The target was a bacterial TetR-family regulatory protein from Stappiaceae, or possibly one domain of it.

Target sequence: MNAPIADTEAKILDLAETLIRQNGYNGFSFRDIASGVGVKSSSVHYYFPTKADLGARVAKRYTDQFMETLGDPGSPEITAEGPVGRLSTVFAAALGQDGQMCLCGVLAAESAGLPAAVVEEARTFFNRTAFWLKTGLKNSALGRDFSDTDLEKQSFAILAQLEGAMLIARVQGQPGWFDDLTSKLSADITK

Starting minibinder sequence: NEEYIERGLKFLEKLGIFRDRPEVLKRIRKLLKERGFEDPDDIFKFLRKARKLYFYAAVNGELNEELIEKVEKAFDEVKEESEKRQRARR

This is the structural model for those sequences.
Amino acid sequence: MNAPIADTEAKILDLAETLIRQNGYNGFSFRDIASGVGVKSSSVHYYFPTKADLGARVAKRYTDQFMETLGDPGSPEITAEGPVGRLSTVFAAALGQDGQMCLCGVLAAESAGLPAAVVEEARTFFNRTAFWLKTGLKNSALGRDFSDTDLEKQSFAILAQLEGAMLIARVQGQPGWFDDLTSKLSADITK
Amino acid sequence: NEEYIERGLKFLEKLGIFRDRPEVLKRIRKLLKERGFEDPDDIFKFLRKARKLYFYAAVNGELNEELIEKVEKAFDEVKEESEKRQRARR
Repeated sequence: MNAPIADTEAKILDLAETLIRQNGYNGFSFRDIASGVGVKSSSVHYYFPTKADLGARVAKRYTDQFMETLGDPGSPEITAEGPVGRLSTVFAAALGQDGQMCLCGVLAAESAGLPAAVVEEARTFFNRTAFWLKTGLKNSALGRDFSDTDLEKQSFAILAQLEGAMLIARVQGQPGWFDDLTSKLSADITK
Repeated sequence: NEEYIERGLKFLEKLGIFRDRPEVLKRIRKLLKERGFEDPDDIFKFLRKARKLYFYAAVNGELNEELIEKVEKAFDEVKEESEKRQRARR
């Protein structure tokens, strides 16, 4: 009887995501994955012929899950919460309960040494997240009067500040700093 | 406001917030349903304060019964601020 392929593939993706977020892309090997999942290295290669294939799939899955978690920026609850507040909460949760960086923030910081396919998936994460944020801001009274280009610039600026706040709060051992570092950002945008 | 409450709490639950202290989530739901807020923005203001209290307690190894009291105090603070704004608009 063979184990379900989807279960093993998901375990490989889960462990790889964890290791990248903890140690960076270059901080693990297929042998680490095989050992942690309890399979042979050839089994990991069956699902993911190269490390770049694995890294790209991890980043793509992370992005899809991240977007699903954020939800529809036009929904009533996100409109009431505010899209910046919603996005900030996702980052705060990753940092505050698990001490985790944003996967795509880690990949972006390492991008010069990464395979092109992995960099492309990280770029897609930031583009999709910025687009999500722009959409939510455009739905607000403040956003109606700004051009798409201005809202896009603002969305990337907000995202950069959230990633930077996460980075600094983590390295300083002060996860509570994240909310303090980003509180003025949310207020400035809504003004 | 029932829909905002349930969707807000589902979001926190999906993120794993309060997973080590589910009784706090139940207390938050009860507070919001019984005493609530007229303005949905205040629901989310309270939920953010409660999340911050939970993470502070978790980081400091202080996930204990005092957390519920702190969450209740945070609710009362947001409620008082909300009522002040309503009085100022009258």

All structures and effects on binding were computational predictions, and none was measured.

## Step 1: R19K and F55Y

Predicted binding of the R19K/F55Y variant showed a gain over the starting sequence. In binder helix 3, Y55 kept the contacts with target A92 and G96, exchanged A93 and Q97 for P175 and G176, and hydrogen-bonded to the A92 backbone. The loop swap R19K gave up a salt bridge to target D98. The added hydroxyl may have helped, but neither swap was tested alone. Both entered the parent sequence, the best design so far.

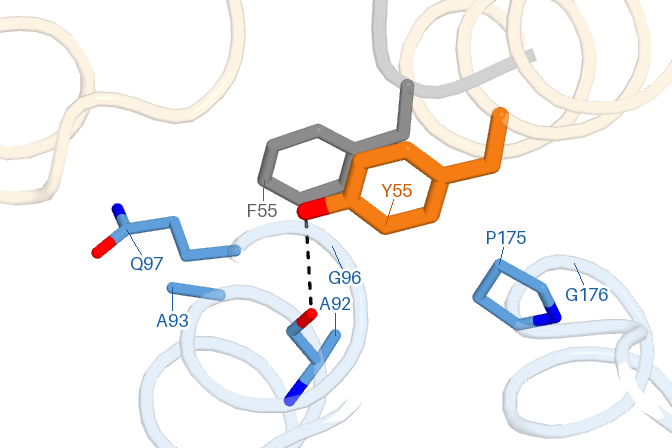
F55Y is shown near target A92, G96, P175 and G176, with the old side chain gray, the new one orange and target residues blue. Throughout, dashed lines are the polar contacts of just the one model drawn; the discussion ignores those that don't recur across predictions.

## Step 2: L15M and K52F

The L15M/K52F variant fell far short of the parent sequence in modelled binding and was dropped. Binder L15, in helix 1, had rested against target T89 and A93, while K52, in helix 3, had formed a salt bridge with target D180. The variant could not be placed reliably on the target, so its contacts offered no explanation.

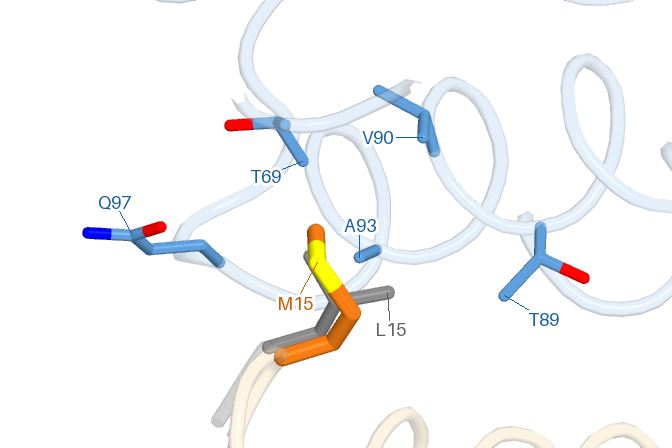
L15M is shown with target T69, T89, V90, A93 and Q97.

## Step 3: L12Y

With L12Y, the binder was predicted to bind much more readily, and the swap was retained. The helix 1 leucine had only grazed target T89, whereas tyrosine packed against it. Binder R51 also gained packing on T89, although binder Y55 lost target G176. The larger ring probably filled space that leucine left open.

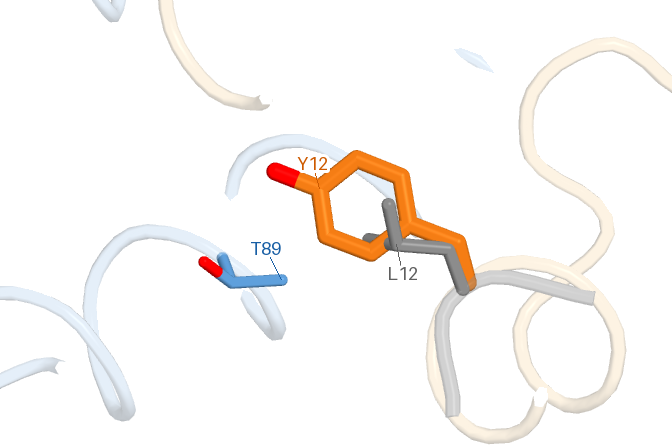
L12Y is shown beside target T89.

## Step 4: Y55G

Once Y55G was in the sequence, predicted affinity was far lower. The tyrosine had covered target A92, G96 and P175, while glycine only brushed P175 and G176. Binder R51 also lost its packing on target T89. This patch of small target residues appeared to need a broad side chain, and Y55 stayed.

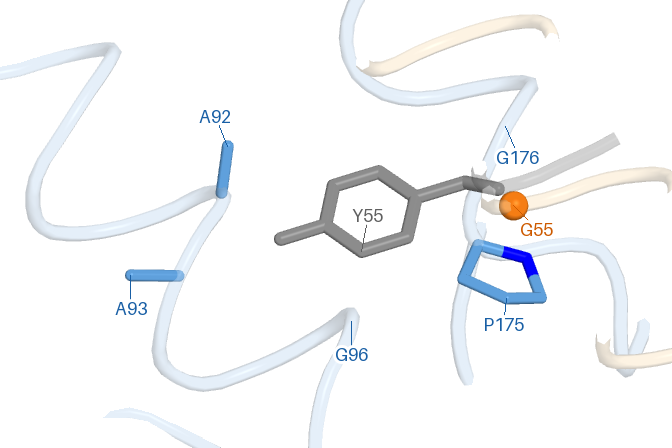
Y55G is shown with target A92, G96, P175 and G176.

## Step 5: Y12M and Y56R

When the binder carried Y12M and Y56R, its computed affinity fell sharply, and neither swap was kept. Methionine did not maintain the contact with target T89. In helix 3, Y56 had lain against target G176 and W177 and hydrogen-bonded to D180, whereas arginine made only a salt bridge to D180. Losing either aromatic ring could have caused the decline.

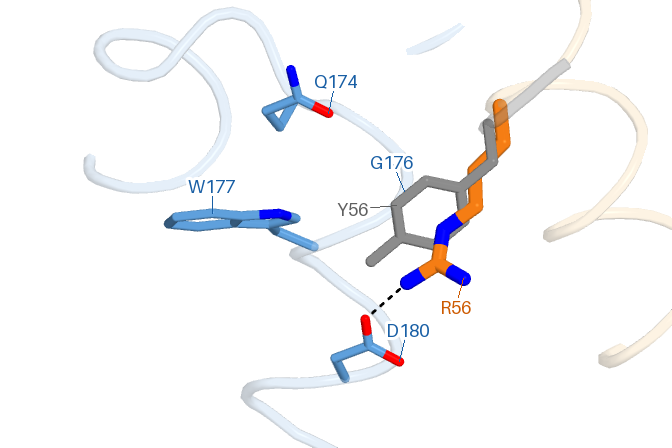
Y56R is shown with target Q174, G176, W177 and D180.

## Step 6: Y4K

For Y4K, the predicted result was a loss of binding relative to the parent sequence. The helix 1 tyrosine had sat against target P76, E77 and A80, but lysine found no stable partner, even with the acidic E77 nearby. Ring packing seemed more useful here than a flexible positive charge, and Y4 remained.

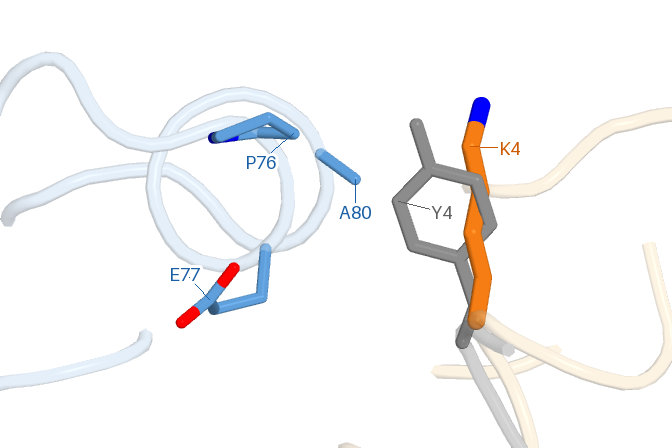
Y4K is shown with target P76, E77 and A80.

## Step 7: Y4W and V59L

The Y4W/V59L variant underperformed the parent sequence in predicted binding and was set aside. Tryptophan preserved the contacts with target P76, E77 and A80. In helix 3, V59 had packed against target P175, but leucine only skimmed G173. Binder R51, Y55 and Y56 lost packing on target A92, P175 and W177, respectively. This suggested a disturbed fit along helix 3, though either swap could have been responsible.

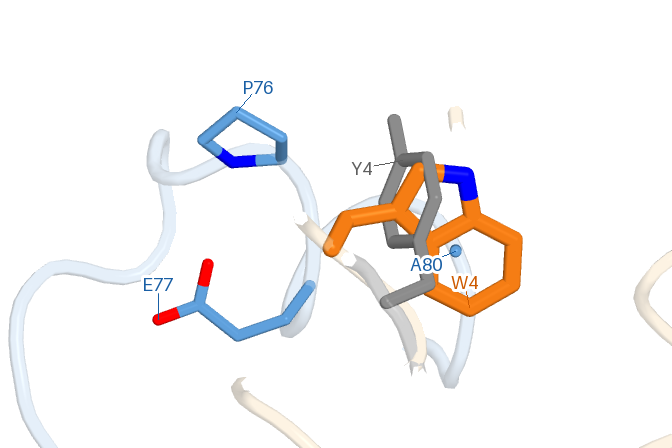
Y4W is shown with target P76, E77 and A80.

## Step 8: F44I and R48Q

With F44I and R48Q, the binder was expected to bind far less readily, so the parent sequence stood. In helix 3, isoleucine lost most of the phenylalanine's contact with target A80 and E81. R48 had formed a salt bridge with target D179 and hydrogen bonds to its backbone and to T182, whereas the shorter, neutral glutamine scarcely reached D179. The costs of lost packing and lost polar bonds could not be separated.

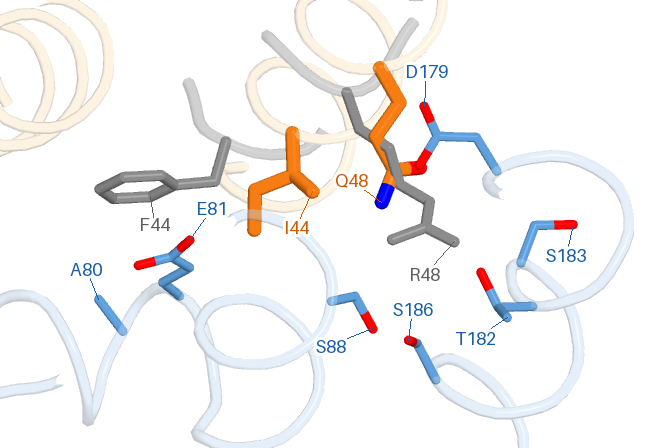
R48Q and F44I are shown with target A80, E81, D179 and T182.

## Step 9: D41A

Once D41A was introduced, computed affinity was higher, and the swap joined the parent sequence. This helix 3 position gave up a salt bridge to target K191 and only lightly touched A80, while binder F44 regained packing on target E77. Alanine may have stabilized the helix or removed a negative charge near an acidic surface, but the contacts alone did not explain the gain.

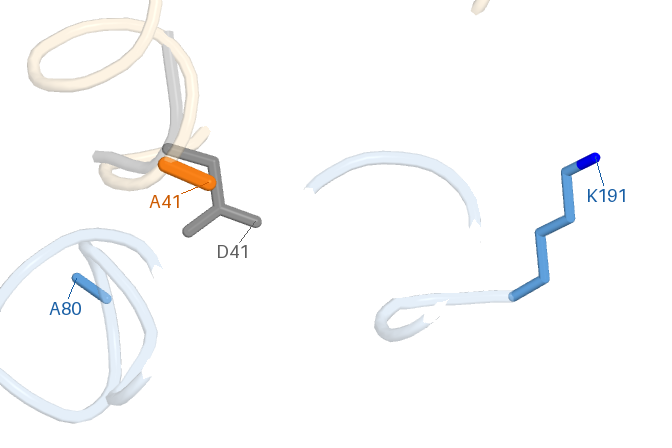
D41A is shown with target A80 and K191.

## Step 10: F11H

When the binder carried F11H, its predicted affinity held about steady. The helix 1 phenylalanine had contacted target T69, R86, T89 and V90. Histidine packed only against R86 but hydrogen-bonded to it and to the T69 backbone, which plausibly offset the lost nonpolar contact. The parent sequence kept F11.

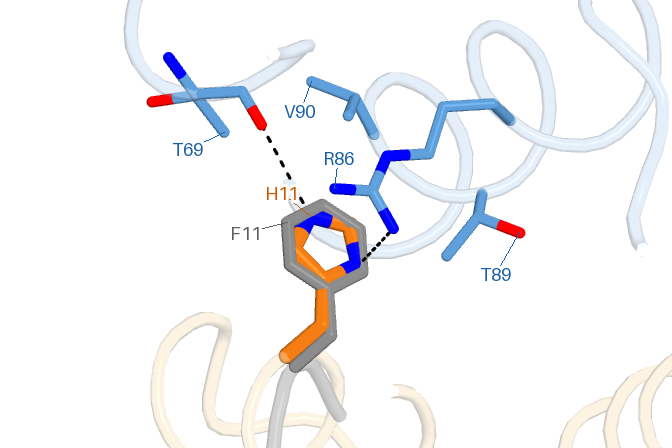
F11H is shown with target T69, R86, T89 and V90.

## Step 11: L15N

Modelled binding of the L15N variant showed a loss against the parent sequence. Leucine had packed against target T89 and A93, with a backbone hydrogen bond to Q97, while asparagine made only marginal contacts. A small polar amide was probably a poor match for the methyl groups of this patch, and L15 was kept.

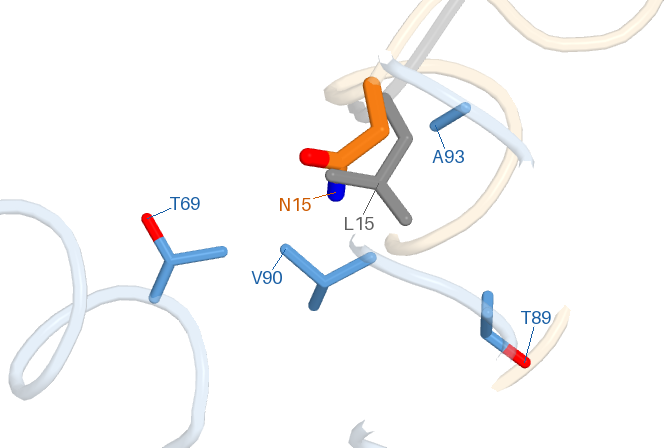
L15N is shown with target T69, T89, V90 and A93.

## Step 12: Y55N

The Y55N variant trailed the parent sequence by a wide margin in predicted binding and was discarded. Asparagine lost the ring's packing on target A92, G96 and P175, and binder R48 lost its hold on target D179. Together with Y55G, this suggested that the position needed bulk, which a hydrogen-bonding group alone could not replace.

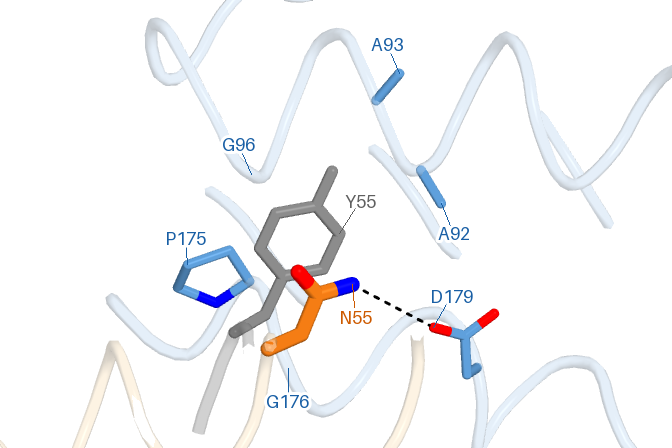
Y55N is shown with target A92, G96, P175 and D179.

## Step 13: V59S

With V59S, the binder was predicted to bind about as before. In this background, both valine and serine lay at the fringe of target G173, Q174 and P175. Binder Y55 lost packing on P175, while binder G16 regained a backbone hydrogen bond to target Q97. The position appeared to tolerate a small side chain of either polarity, and V59 stayed.

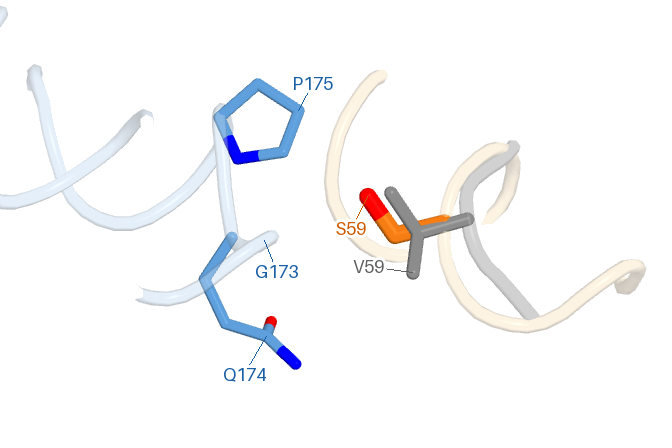
V59S is shown with target G173, Q174 and P175.

## Step 14: R51Q

Once R51Q was in place, expected affinity was lower, and the swap was not adopted. The helix 3 arginine had spanned target T89, A92 and D179, hydrogen-bonding to T89 and forming a salt bridge with D179. Glutamine made only a hydrogen bond to the T89 backbone, presumably because it lacked the reach and charge to link both sites.

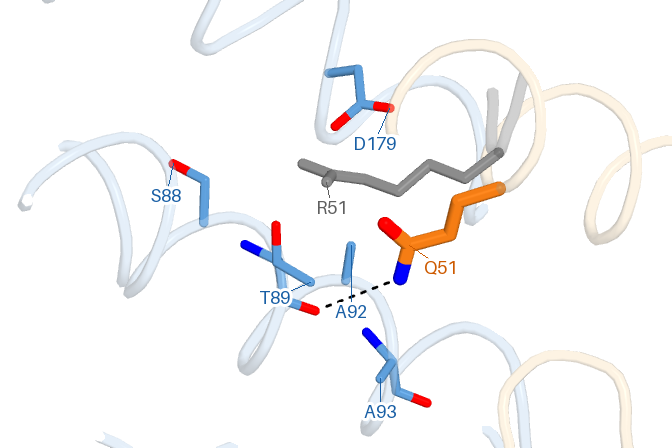
R51Q is shown with target T89, A92 and D179.

## Step 15: Y12T

When the binder carried Y12T, its modelled affinity dropped steeply, so Y12 was retained. Threonine made no lasting contact with target T89, and binder R48 and K52 lost packing on target D179 and D180, respectively. Like leucine and methionine, it apparently could not supply the broad surface of the ring.

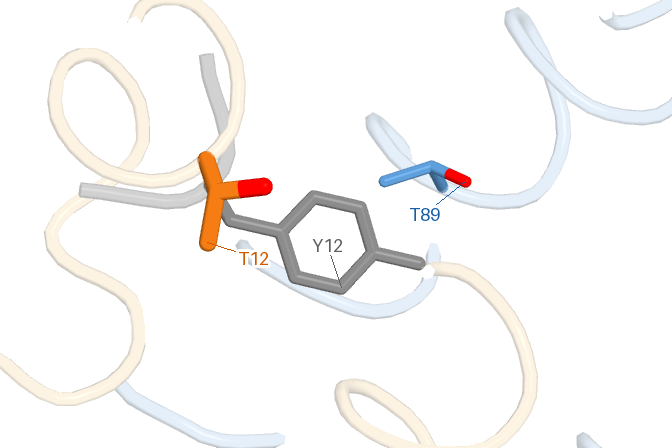
Y12T is shown beside target T89.

## Step 16: L15V and R51A

For L15V with R51A, the computed result was a large loss of binding, and both swaps were dropped. Valine held on to target A93 and Q97 but lost T89, while alanine kept none of the arginine's contacts. The binder also shifted, with its Y4 leaving target E77 and A80. Losing the arginine may have let it slide, although neither swap was isolated.

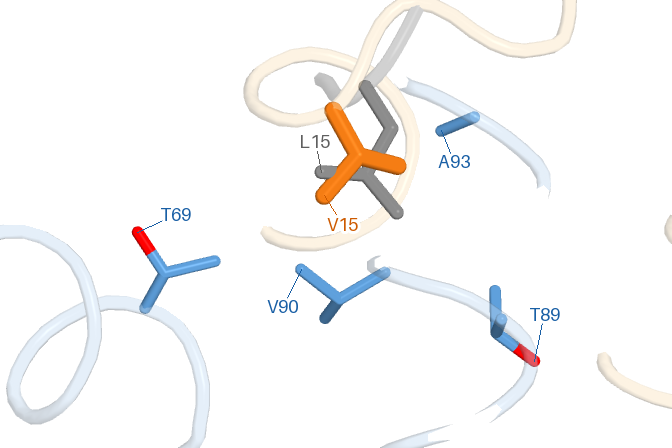
L15V is shown with target T69, T89, V90 and A93.

## Step 17: R51N and Y55E

The R51N/Y55E variant greatly underperformed the parent sequence in predicted binding and was not kept. Asparagine had no stable target partner, glutamate packed only against target G96, and binder R48 lost hydrogen bonds to target D179 and T182. Reduced packing and a more negative surface near D179 may both have contributed.

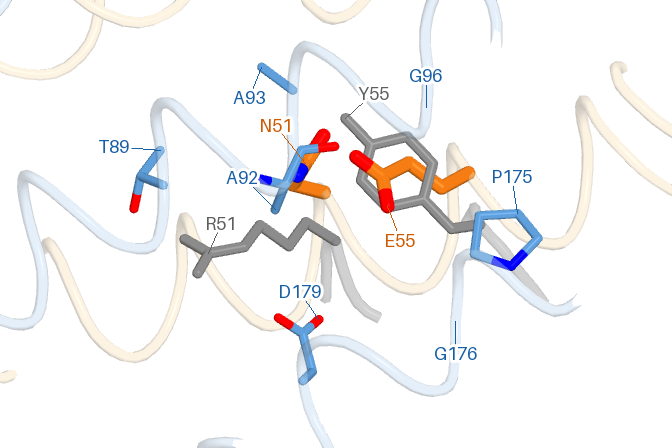
Y55E and R51N are shown with target T89, A92, G96, P175 and D179.

## Final design and target preferences

The best design carried L12Y, R19K, D41A and F55Y. Its interface was modelled with confidence, and its predicted binding was far better than that of the start.

Final sequence: NEEYIERGLKFYEKLGIFKDRPEVLKRIRKLLKERGFEDPADIFKFLRKARKLYYYAAVNGELNEELIEKVEKAFDEVKEESEKRQRARR

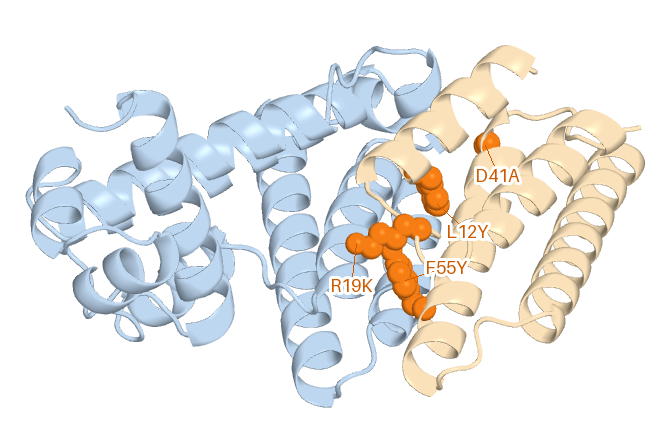
The final complex is shown with the target pale blue, the binder pale orange and the side chains that differ from the start as orange spheres.

The predictions favored aromatic binder side chains over the target's small residues: Y4 on P76 and A80, Y12 on T89, and Y55 on A92, G96 and P175. They also favored nonpolar L15 against target T89 and A93, and the long, positive R51 linking target T89 to D179. Binder F44 and Y56 added ring packing, and R48 and K52 paired with target D179 and D180, although these positions were changed only in double swaps.

Alanine was preferred to aspartate at binder position 41, despite the lost salt bridge, while histidine at 11 and serine at 59 were tolerated. The predictions disfavored lysine at binder position 4, a small polar residue at 15, shorter neutral side chains at 51 and, most clearly, removal of the rings at 12 and 55.